# Side-chain changes in a minibinder against a solute-binding protein

The binder covered a patch of helix, loop and strand on its target, a solute-binding protein family 3/N-terminal domain-containing protein from Pseudomonadota. This surface mixed small nonpolar side chains with charged groups and exposed backbone.

Target sequence: MSQSFKTGILCALALAAATVPSFAAEAQPSFVGDKVFTVCTDATFPPMEFFESAGNAEPVGFDIDLAKALAGHWGAESRIIVSEFTGLLPGLDAGRCDAVISGIPLTPERVAAYPGVPYFSTAVVVFAGDKSGLVVNDATDLSGKVVAVQAGTSYLARLEKINETLAAAGRPAIKIQTYPKQTDVIQQVLVGRAEAAVSQDTELAYRNLQKEGQFKTLYSFPDTSDFAVFIKRVDGDEAAVSAAVAALVKDGSLGEIAKKWGTSVDSLVPGVSQ

Starting binder, 76 residues: SDELKALFFDIARLLARRLGVEDIDEFAERLYRYLRRQFRRYRRRNRRRGGDDDDDDADAEADFEAYLRRFRRSVQ

Structure prediction before any mutation:
Amino acid sequence: MSQSFKTGILCALALAAATVPSFAAEAQPSFVGDKVFTVCTDATFPPMEFFESAGNAEPVGFDIDLAKALAGHWGAESRIIVSEFTGLLPGLDAGRCDAVISGIPLTPERVAAYPGVPYFSTAVVVFAGDKSGLVVNDATDLSGKVVAVQAGTSYLARLEKINETLAAAGRPAIKIQTYPKQTDVIQQVLVGRAEAAVSQDTELAYRNLQKEGQFKTLYSFPDTSDFAVFIKRVDGDEAAVSAAVAALVKDGSLGEIAKKWGTSVDSLVPGVSQ
Amino acid sequence: SDELKALFFDIARLLARRLGVEDIDEFAERLYRYLRRQFRRYRRRNRRRGGDDDDDDADAEADFEAYLRRFRRSVQ
């Protein structure tokens, strides 16, 4: 067998392996082959995603503009599917969505279940109506209080952990009331059925701009809460989404989105990781 | 340090067992990035409040170890 024939075969195999580094993953995640980027969101969480008017067919917000900018970066169109919060991450497994972008913070539990690419840093806060006399210097000051949270959020887990501390100290538990929508939670505080509730600082800032001084922050949790783009675990997809988010920060697109919605450019992820 | 690594992996194993994680190595890498981000933001805020601009690597490692011990208690 000639040396040229064996060398040619080995070179062809080596060239095929070398062509693998063309890395479609550098520019494109696996889910945009059809040129559609489908994003699931729970549109009850301004300024990230919400309906400006009850009759509108399409939600708006930071996360909607981010979905559009990501799709544009990949040469695709965005499509938004609105669903309930607790169904968002299961929708990835079911194939309803390519990503979930819905003001959902990274948590250890979510990191365990799904890749998440952070894009915006916030804080979790306990809040009440502006006329509340409740003082919260430490989260255990919620002992015995009625506190509203949205089902499936990290807020519920935080309150349950506080209840473990209260139980160990022989103090009354927080009376936790869960609701399917964050707008329901807001309403419970407004009508006085809940003494406090839990949200992100971004929602409180937005709602107080819409109606001056409607709510007050009672307590701010000290840990950072980073909103993330959640996707399925597919080789190369996390890197592709991470690169796209970084590119949108670098070219100023994400900064313009942040300004549009009255949020801080300093909260964007590259600035956050400093 | 070896003690810091051991502490982190204890946390990762605790959470992996509780959460039913199948690929512990992948989870540990993602958890480490998550906790490093949380810690860096926390440390930056407190350092600026104190008016100290110094980057002391020994202080940072000790601070991160203390952060991890606090985090471990919070998830137990």
């Amino acid at each position: 067998m000639s040396q040229s024939f064996k060398t040619g075969i080995l070179c062809a195999l080596a060239l095929a392996a070398a062509t693998v580094p063309s890395f479609a993953a550098e520019a494109q995640p696996s889910f945009v082959g059809d040129k559609v980027f489908t994003v699931c969101t729970d549109a009850t969480f301004p300024p990230m995603e919400f309906f400006e008017s009850a009759g509108n067919a399409e939600p708006v917000g930071f996360d909607i503009d981010l979905a559009k900018a990501l799709a544009g970066h990949w040469g695709a169109e965005s499509r938004i599917i609105v669903s309930e919060f607790t169904g968002l991450l299961p929708g990835l497994d079911a194939g309803r969505c390519d990503a979930v972008i819905s003001g959902i913070p990274l948590t250890p539990e979510r990191v365990a279940a799904y890749p998440g690419v952070p894009y915006f840093s916030t804080a979790v806060v306990v809040f009440a109506g502006d006329k509340s006399g409740l003082v919260v210097n430490d989260a255990t000051d919620l002992s015995g209080k009625v506190v509203a949270v949205q089902a499936g959020t990290s807020y519920l887990a935080r309150l349950e952990k506080i209840n473990e501390t209260l139980a160990a100290a022989g103090r009354p538990a927080i009376k936790i009331q869960t609701y399917p929508k964050q707008t329901d939670v807001i309403q419970q505080v407004l009508v006085g059925r809940a003494e406090a509730a839990v949200s992100q600082d971004t929602e409180l800032a937005y709602r107080n701009l819409q109606k001056e001084g409607q709510f007050k922050t009672l307590y701010s949790f000290p840990d950072t809460s980073d909103f993330a783009v959640f996707i399925k675990r597919v080789d190369g997809d996390e890197a592709a989404v991470s690169a796209a988010v970084a590119a949108l920060v670098k070219d100023g697109s994400l900064g313009e989105i942040a300004k549009k919605w009255g949020t801080s450019v300093d909260s964007l992820v590259p600035g956050v990781s400093q | 340090s070896d003690e810091l690594k051991a502490l982190f992996f204890d946390i990762a194993r605790l959470l992996a067992r509780r959460l039913g994680v199948e690929d512990i190595d992948e989870f540990a890498e993602r958890l480490y990035r998550y906790l490093r981000r949380q810690f860096r933001r926390y440390r930056r805020r407190n350092r600026r409040r104190g008016g100290d601009d110094d980057d002391d690597d020994a202080d940072a490692e000790a601070d991160f170890e203390a952060y991890l011990r606090r985090f471990r208690r919070s998830v137990q």

The binder's second helix made most of the contacts, while its first and third helices met the short target helix running from Pro108 to Ala112. All structures and binding effects were computed, and none was tested experimentally. Each design was compared with its parent, the best design up to that point.

## Leu19Pro

Leu19Pro lowered predicted affinity and was dropped. In the binder's first helix, Leu19 had rested against target Glu109 and Ala112, whereas the proline design could not be placed reliably on the target. Proline lacks a backbone amide hydrogen and may have distorted the helix.

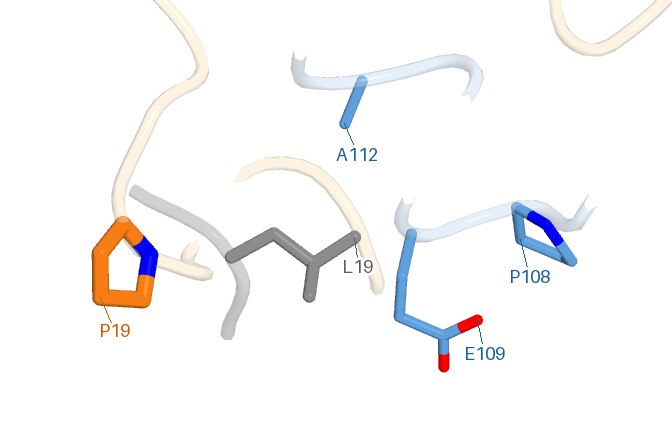
Leu19Pro is overlaid on the parent's pose near target Pro108, Glu109 and Ala112, with the old side chain gray, the new one orange and target residues blue. Throughout, dashed lines are the polar contacts of just the one model drawn; a bond that most other predictions lack is treated as absent in the text.

## Leu19Asn and Arg30Tyr

With Leu19Asn and Arg30Tyr, computed binding went down, so the parent stayed. Arg30, in the binder's second helix, had hydrogen-bonded to the backbone of target Val111 and Tyr114 and touched Pro115. No dependable complex emerged. Losing those bonds or making position 19 small and polar could each have been responsible.

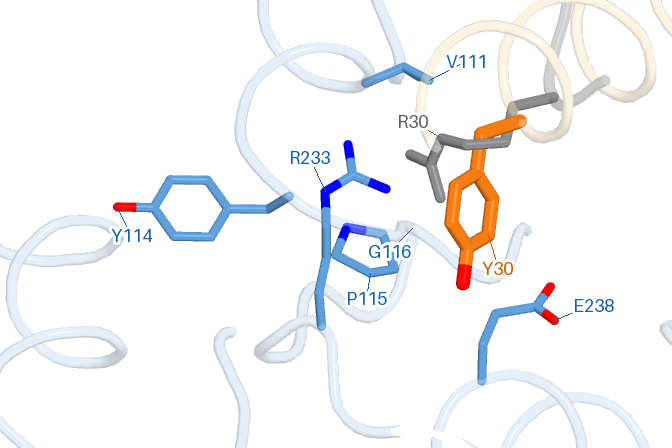
Arg30Tyr is shown with target Val111, Tyr114, Pro115, Arg233 and Glu238.

## Phe27Thr and Arg45Tyr

Phe27Thr and Arg45Tyr left predicted affinity about the same and were not kept. In the second helix, Thr27 retained the phenylalanine's contact with target Ala112 but lost Val111, while Tyr45 leaned on target Pro222, which the arginine had only grazed. The binder shifted, bringing its Leu31 against target Pro108 and Val111 but giving up other contacts. Gains and losses may have cancelled.

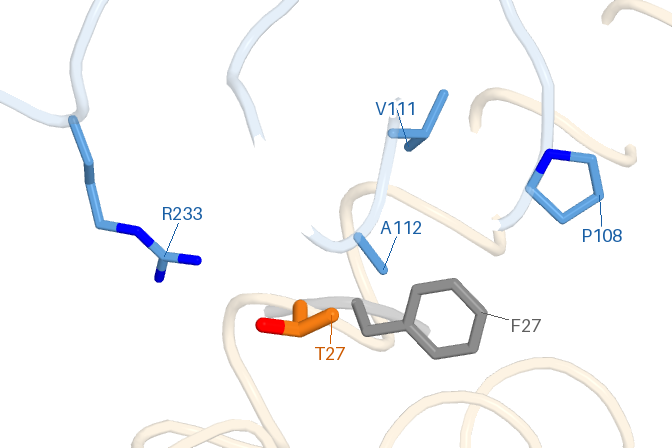
Phe27Thr is shown beside target Pro108, Val111, Ala112 and Arg233.

## Arg49Ala and Gly50Asn

The predicted effect of Arg49Ala with Gly50Asn was neutral, and the parent was retained. Both positions lay in a binder loop that had no lasting contact with the target before or after.

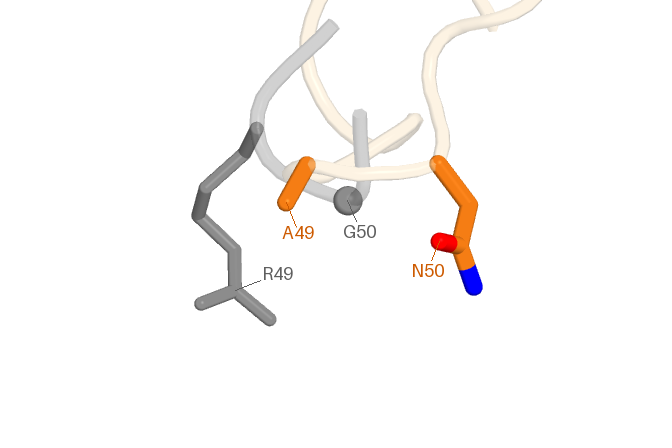
Arg49Ala and Gly50Asn are shown with no target residue close enough to draw.

## Phe9Met and Leu19Tyr

Phe9Met and Leu19Tyr greatly increased predicted affinity, and this design became the parent. Tyr19 kept the leucine's contacts with target Glu109 and Ala112 and also reached Pro108. Aromatic rings often stack well against proline, which makes this a plausible source of the gain. Position 9, also in the first helix, made no steady target contact with either side chain, although an indirect contribution from Met9 could not be excluded.

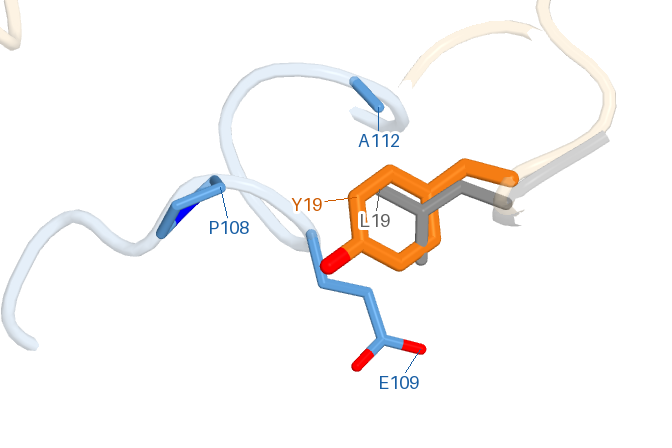
Leu19Tyr is shown with target Pro108, Glu109 and Ala112.

## Phe27Tyr and Ser74Asn

Computed binding hardly moved with Phe27Tyr and Ser74Asn, and neither was carried forward. Tyr27 still lay against target Val111 and Ala112 and, in a shifted pose, added a hydrogen bond to the Pro108 backbone. That bond may only have repaid the cost of taking a hydroxyl out of water. In the third helix, Asn74 bonded to target Lys161 through its own backbone, as the serine had.

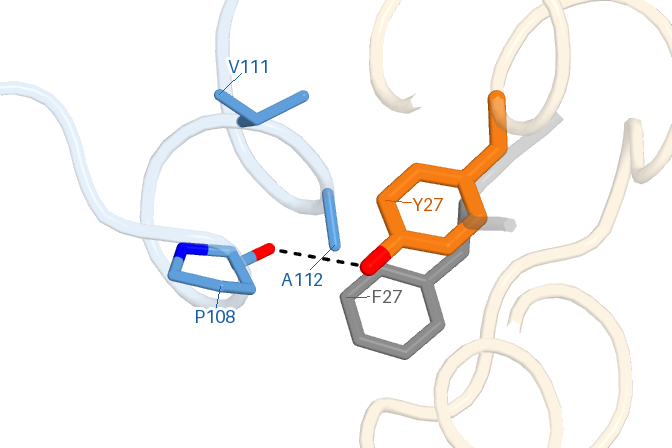
Phe27Tyr is shown beside target Pro108, Val111 and Ala112.

## Glu26His and Leu31Lys

Glu26His with Leu31Lys was expected to reduce affinity sharply and was discarded. In the second helix, Glu26 had formed a salt bridge with target Arg233, and Leu31 had sat at the edge of target Pro108 and Val111. The new design had no trustworthy placement. Removing the charge pair, putting a charge beside a nonpolar patch, or both could explain this.

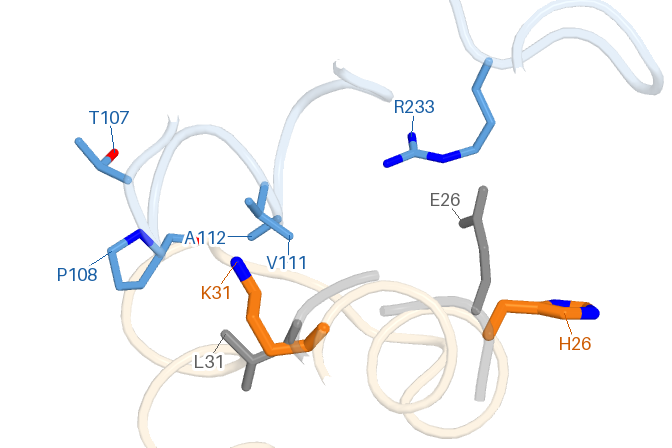
Leu31Lys and Glu26His are overlaid on the parent's pose near target Pro108, Val111 and Arg233.

## Tyr19His

Predicted affinity was much lower with Tyr19His, so tyrosine stayed. Histidine still touched target Glu109 and Ala112 but no longer reached Pro108, and binder Glu26 lost its packing against target Arg233. This single change showed that position 19 mattered in the models, probably because the larger, less polar tyrosine ring covered the proline.

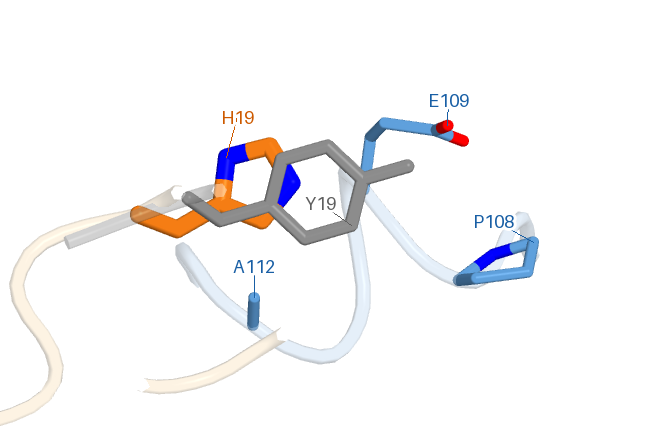
Tyr19His is shown with target Pro108, Glu109 and Ala112.

## Tyr19Ile and Asn46Met

Tyr19Ile and Asn46Met had a strongly negative predicted effect and were dropped. The binder's position on the target became uncertain. Its Asn46, in the second helix, had only brushed target Pro222, so the likelier cause was replacing the ring over Pro108 with a shorter, branched side chain.

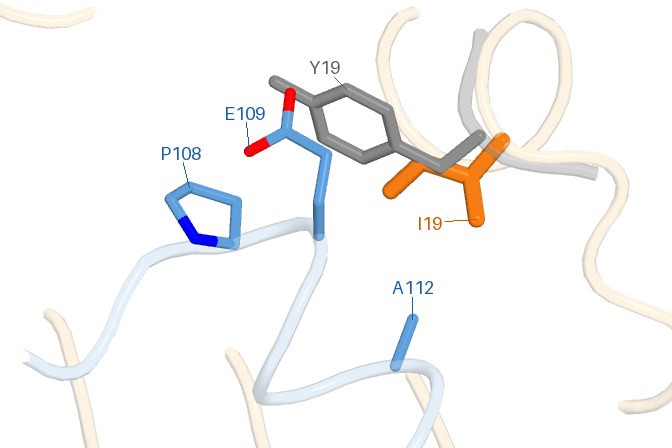
Tyr19Ile is shown beside target Pro108, Glu109 and Ala112.

## Arg30Ser and Arg37Ile

Computed binding went far down with Arg30Ser and Arg37Ile, leaving the parent in place. These second-helix arginines had lain against target Pro115 and Pro118, respectively, and no convincing complex formed without them. Their reach may have been worth more than any relief of repulsion between binder Arg30 and target Arg233.

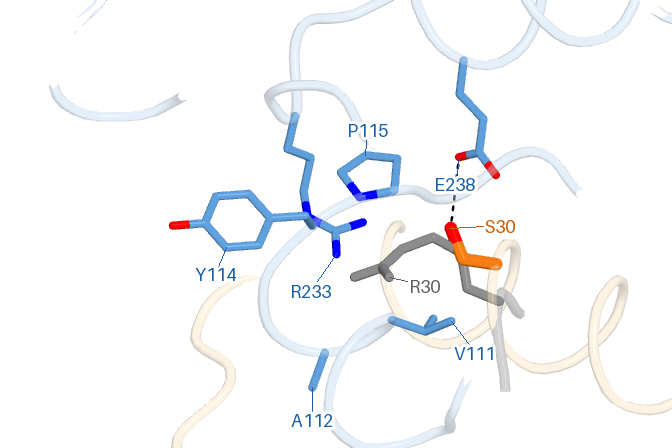
Arg30Ser is shown with target Val111, Tyr114, Pro115, Arg233 and Glu238.

## Tyr19Asn and Arg30Tyr

Tyr19Asn and Arg30Tyr decreased predicted affinity steeply and were not adopted. They replaced side chains that had covered target Pro108, Glu109, Ala112 and Pro115. As on the starting binder, this combination gave no reliable pose, and the two effects could not be separated.

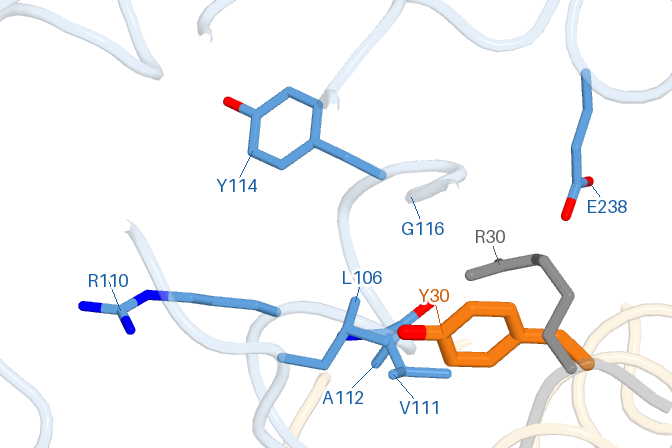
Arg30Tyr is overlaid on the parent's pose near target Val111, Ala112, Tyr114 and Glu238.

## Arg41His

With Arg41His, computed binding went up, making this design the parent. Arg41, in the second helix, had packed against target Thr224. Histidine kept that contact, added Asp223 and hydrogen-bonded to the Pro222 backbone. The binder also shifted, bringing its Arg30 against target Glu238 and its Arg45 against Pro222. A compact polar ring apparently fitted this loop better than a long, flexible side chain.

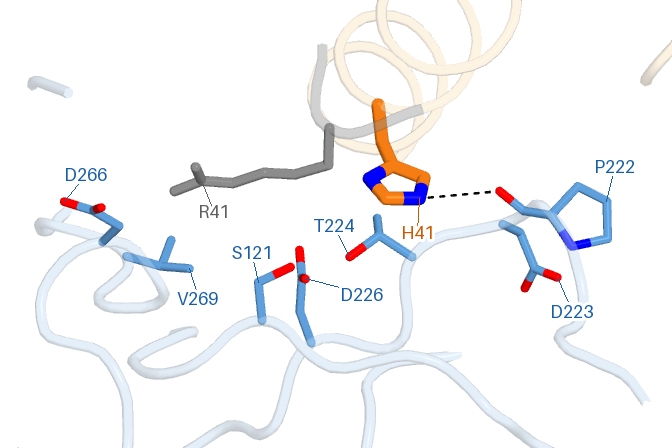
Arg41His is shown with target Ser121, Pro222, Asp223, Thr224 and Asp226.

## Glu3Pro

Glu3Pro made no appreciable difference to predicted affinity and was left out. Neither residue engaged the target, although some contacts along the second helix rearranged. Proline is generally easier to accommodate at the start of a helix, which may explain the contrast with Leu19Pro.

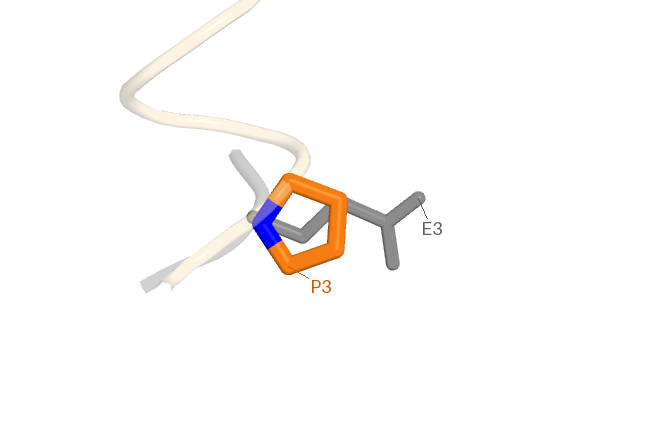
Glu3Pro is shown with no target residue near enough to draw.

## Glu29Arg

Predicted affinity held steady with Glu29Arg, and the parent was kept. This second-helix position had no persistent target contact with either charge. Binder Arg30 lost its packing against target Glu238, suggesting that this contact was dispensable.

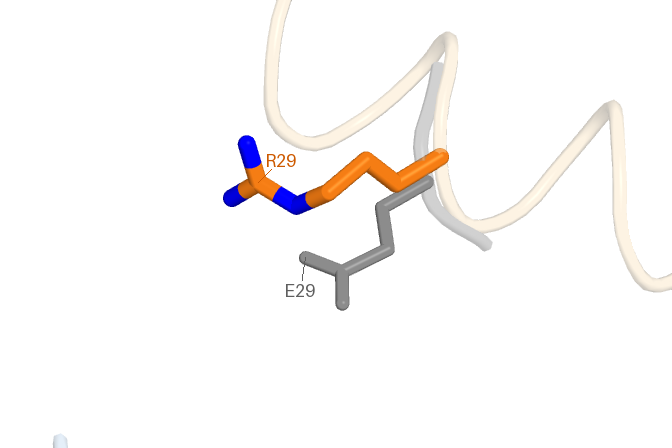
Glu29Arg is shown without target residues, none being close enough.

## Phe9Met, Leu19Tyr and Arg41His together

The best design carried these three changes, and its predicted affinity was far higher than the starting binder's, with a confidently modeled interface.

Final binder: SDELKALFMDIARLLARRYGVEDIDEFAERLYRYLRRQFRHYRRRNRRRGGDDDDDDADAEADFEAYLRRFRRSVQ

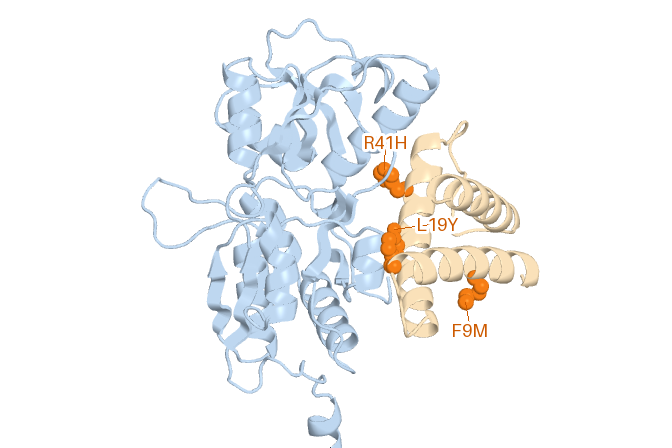
The final complex is shown with the target pale blue, the binder pale orange and the changed side chains as orange spheres.

## What this target wanted from a binder

The predictions favored aromatic and nonpolar cover over target Pro108, Val111 and Ala112. Tyrosine was the best residue tried at binder position 19, and Phe27, Tyr34 and Phe71 shared that patch. Position 27 was more forgiving, accepting threonine or tyrosine in paired changes. At the target's Pro222 to Thr224 loop, the models preferred histidine to arginine at binder position 41, where it both packed and bonded to backbone.

Long, charged side chains completed the modeled interface: binder Glu26 paired with target Arg233, binder Arg30 and Arg33 with target Glu238, and binder Arg37 with target Asp226. The predictions argued against proline or histidine at position 19. On the weaker evidence of paired changes, they also disfavored asparagine or isoleucine there, lysine at position 31, and replacing Glu26, Arg30 or Arg37. Changes confined to positions away from the target offered no predicted gain.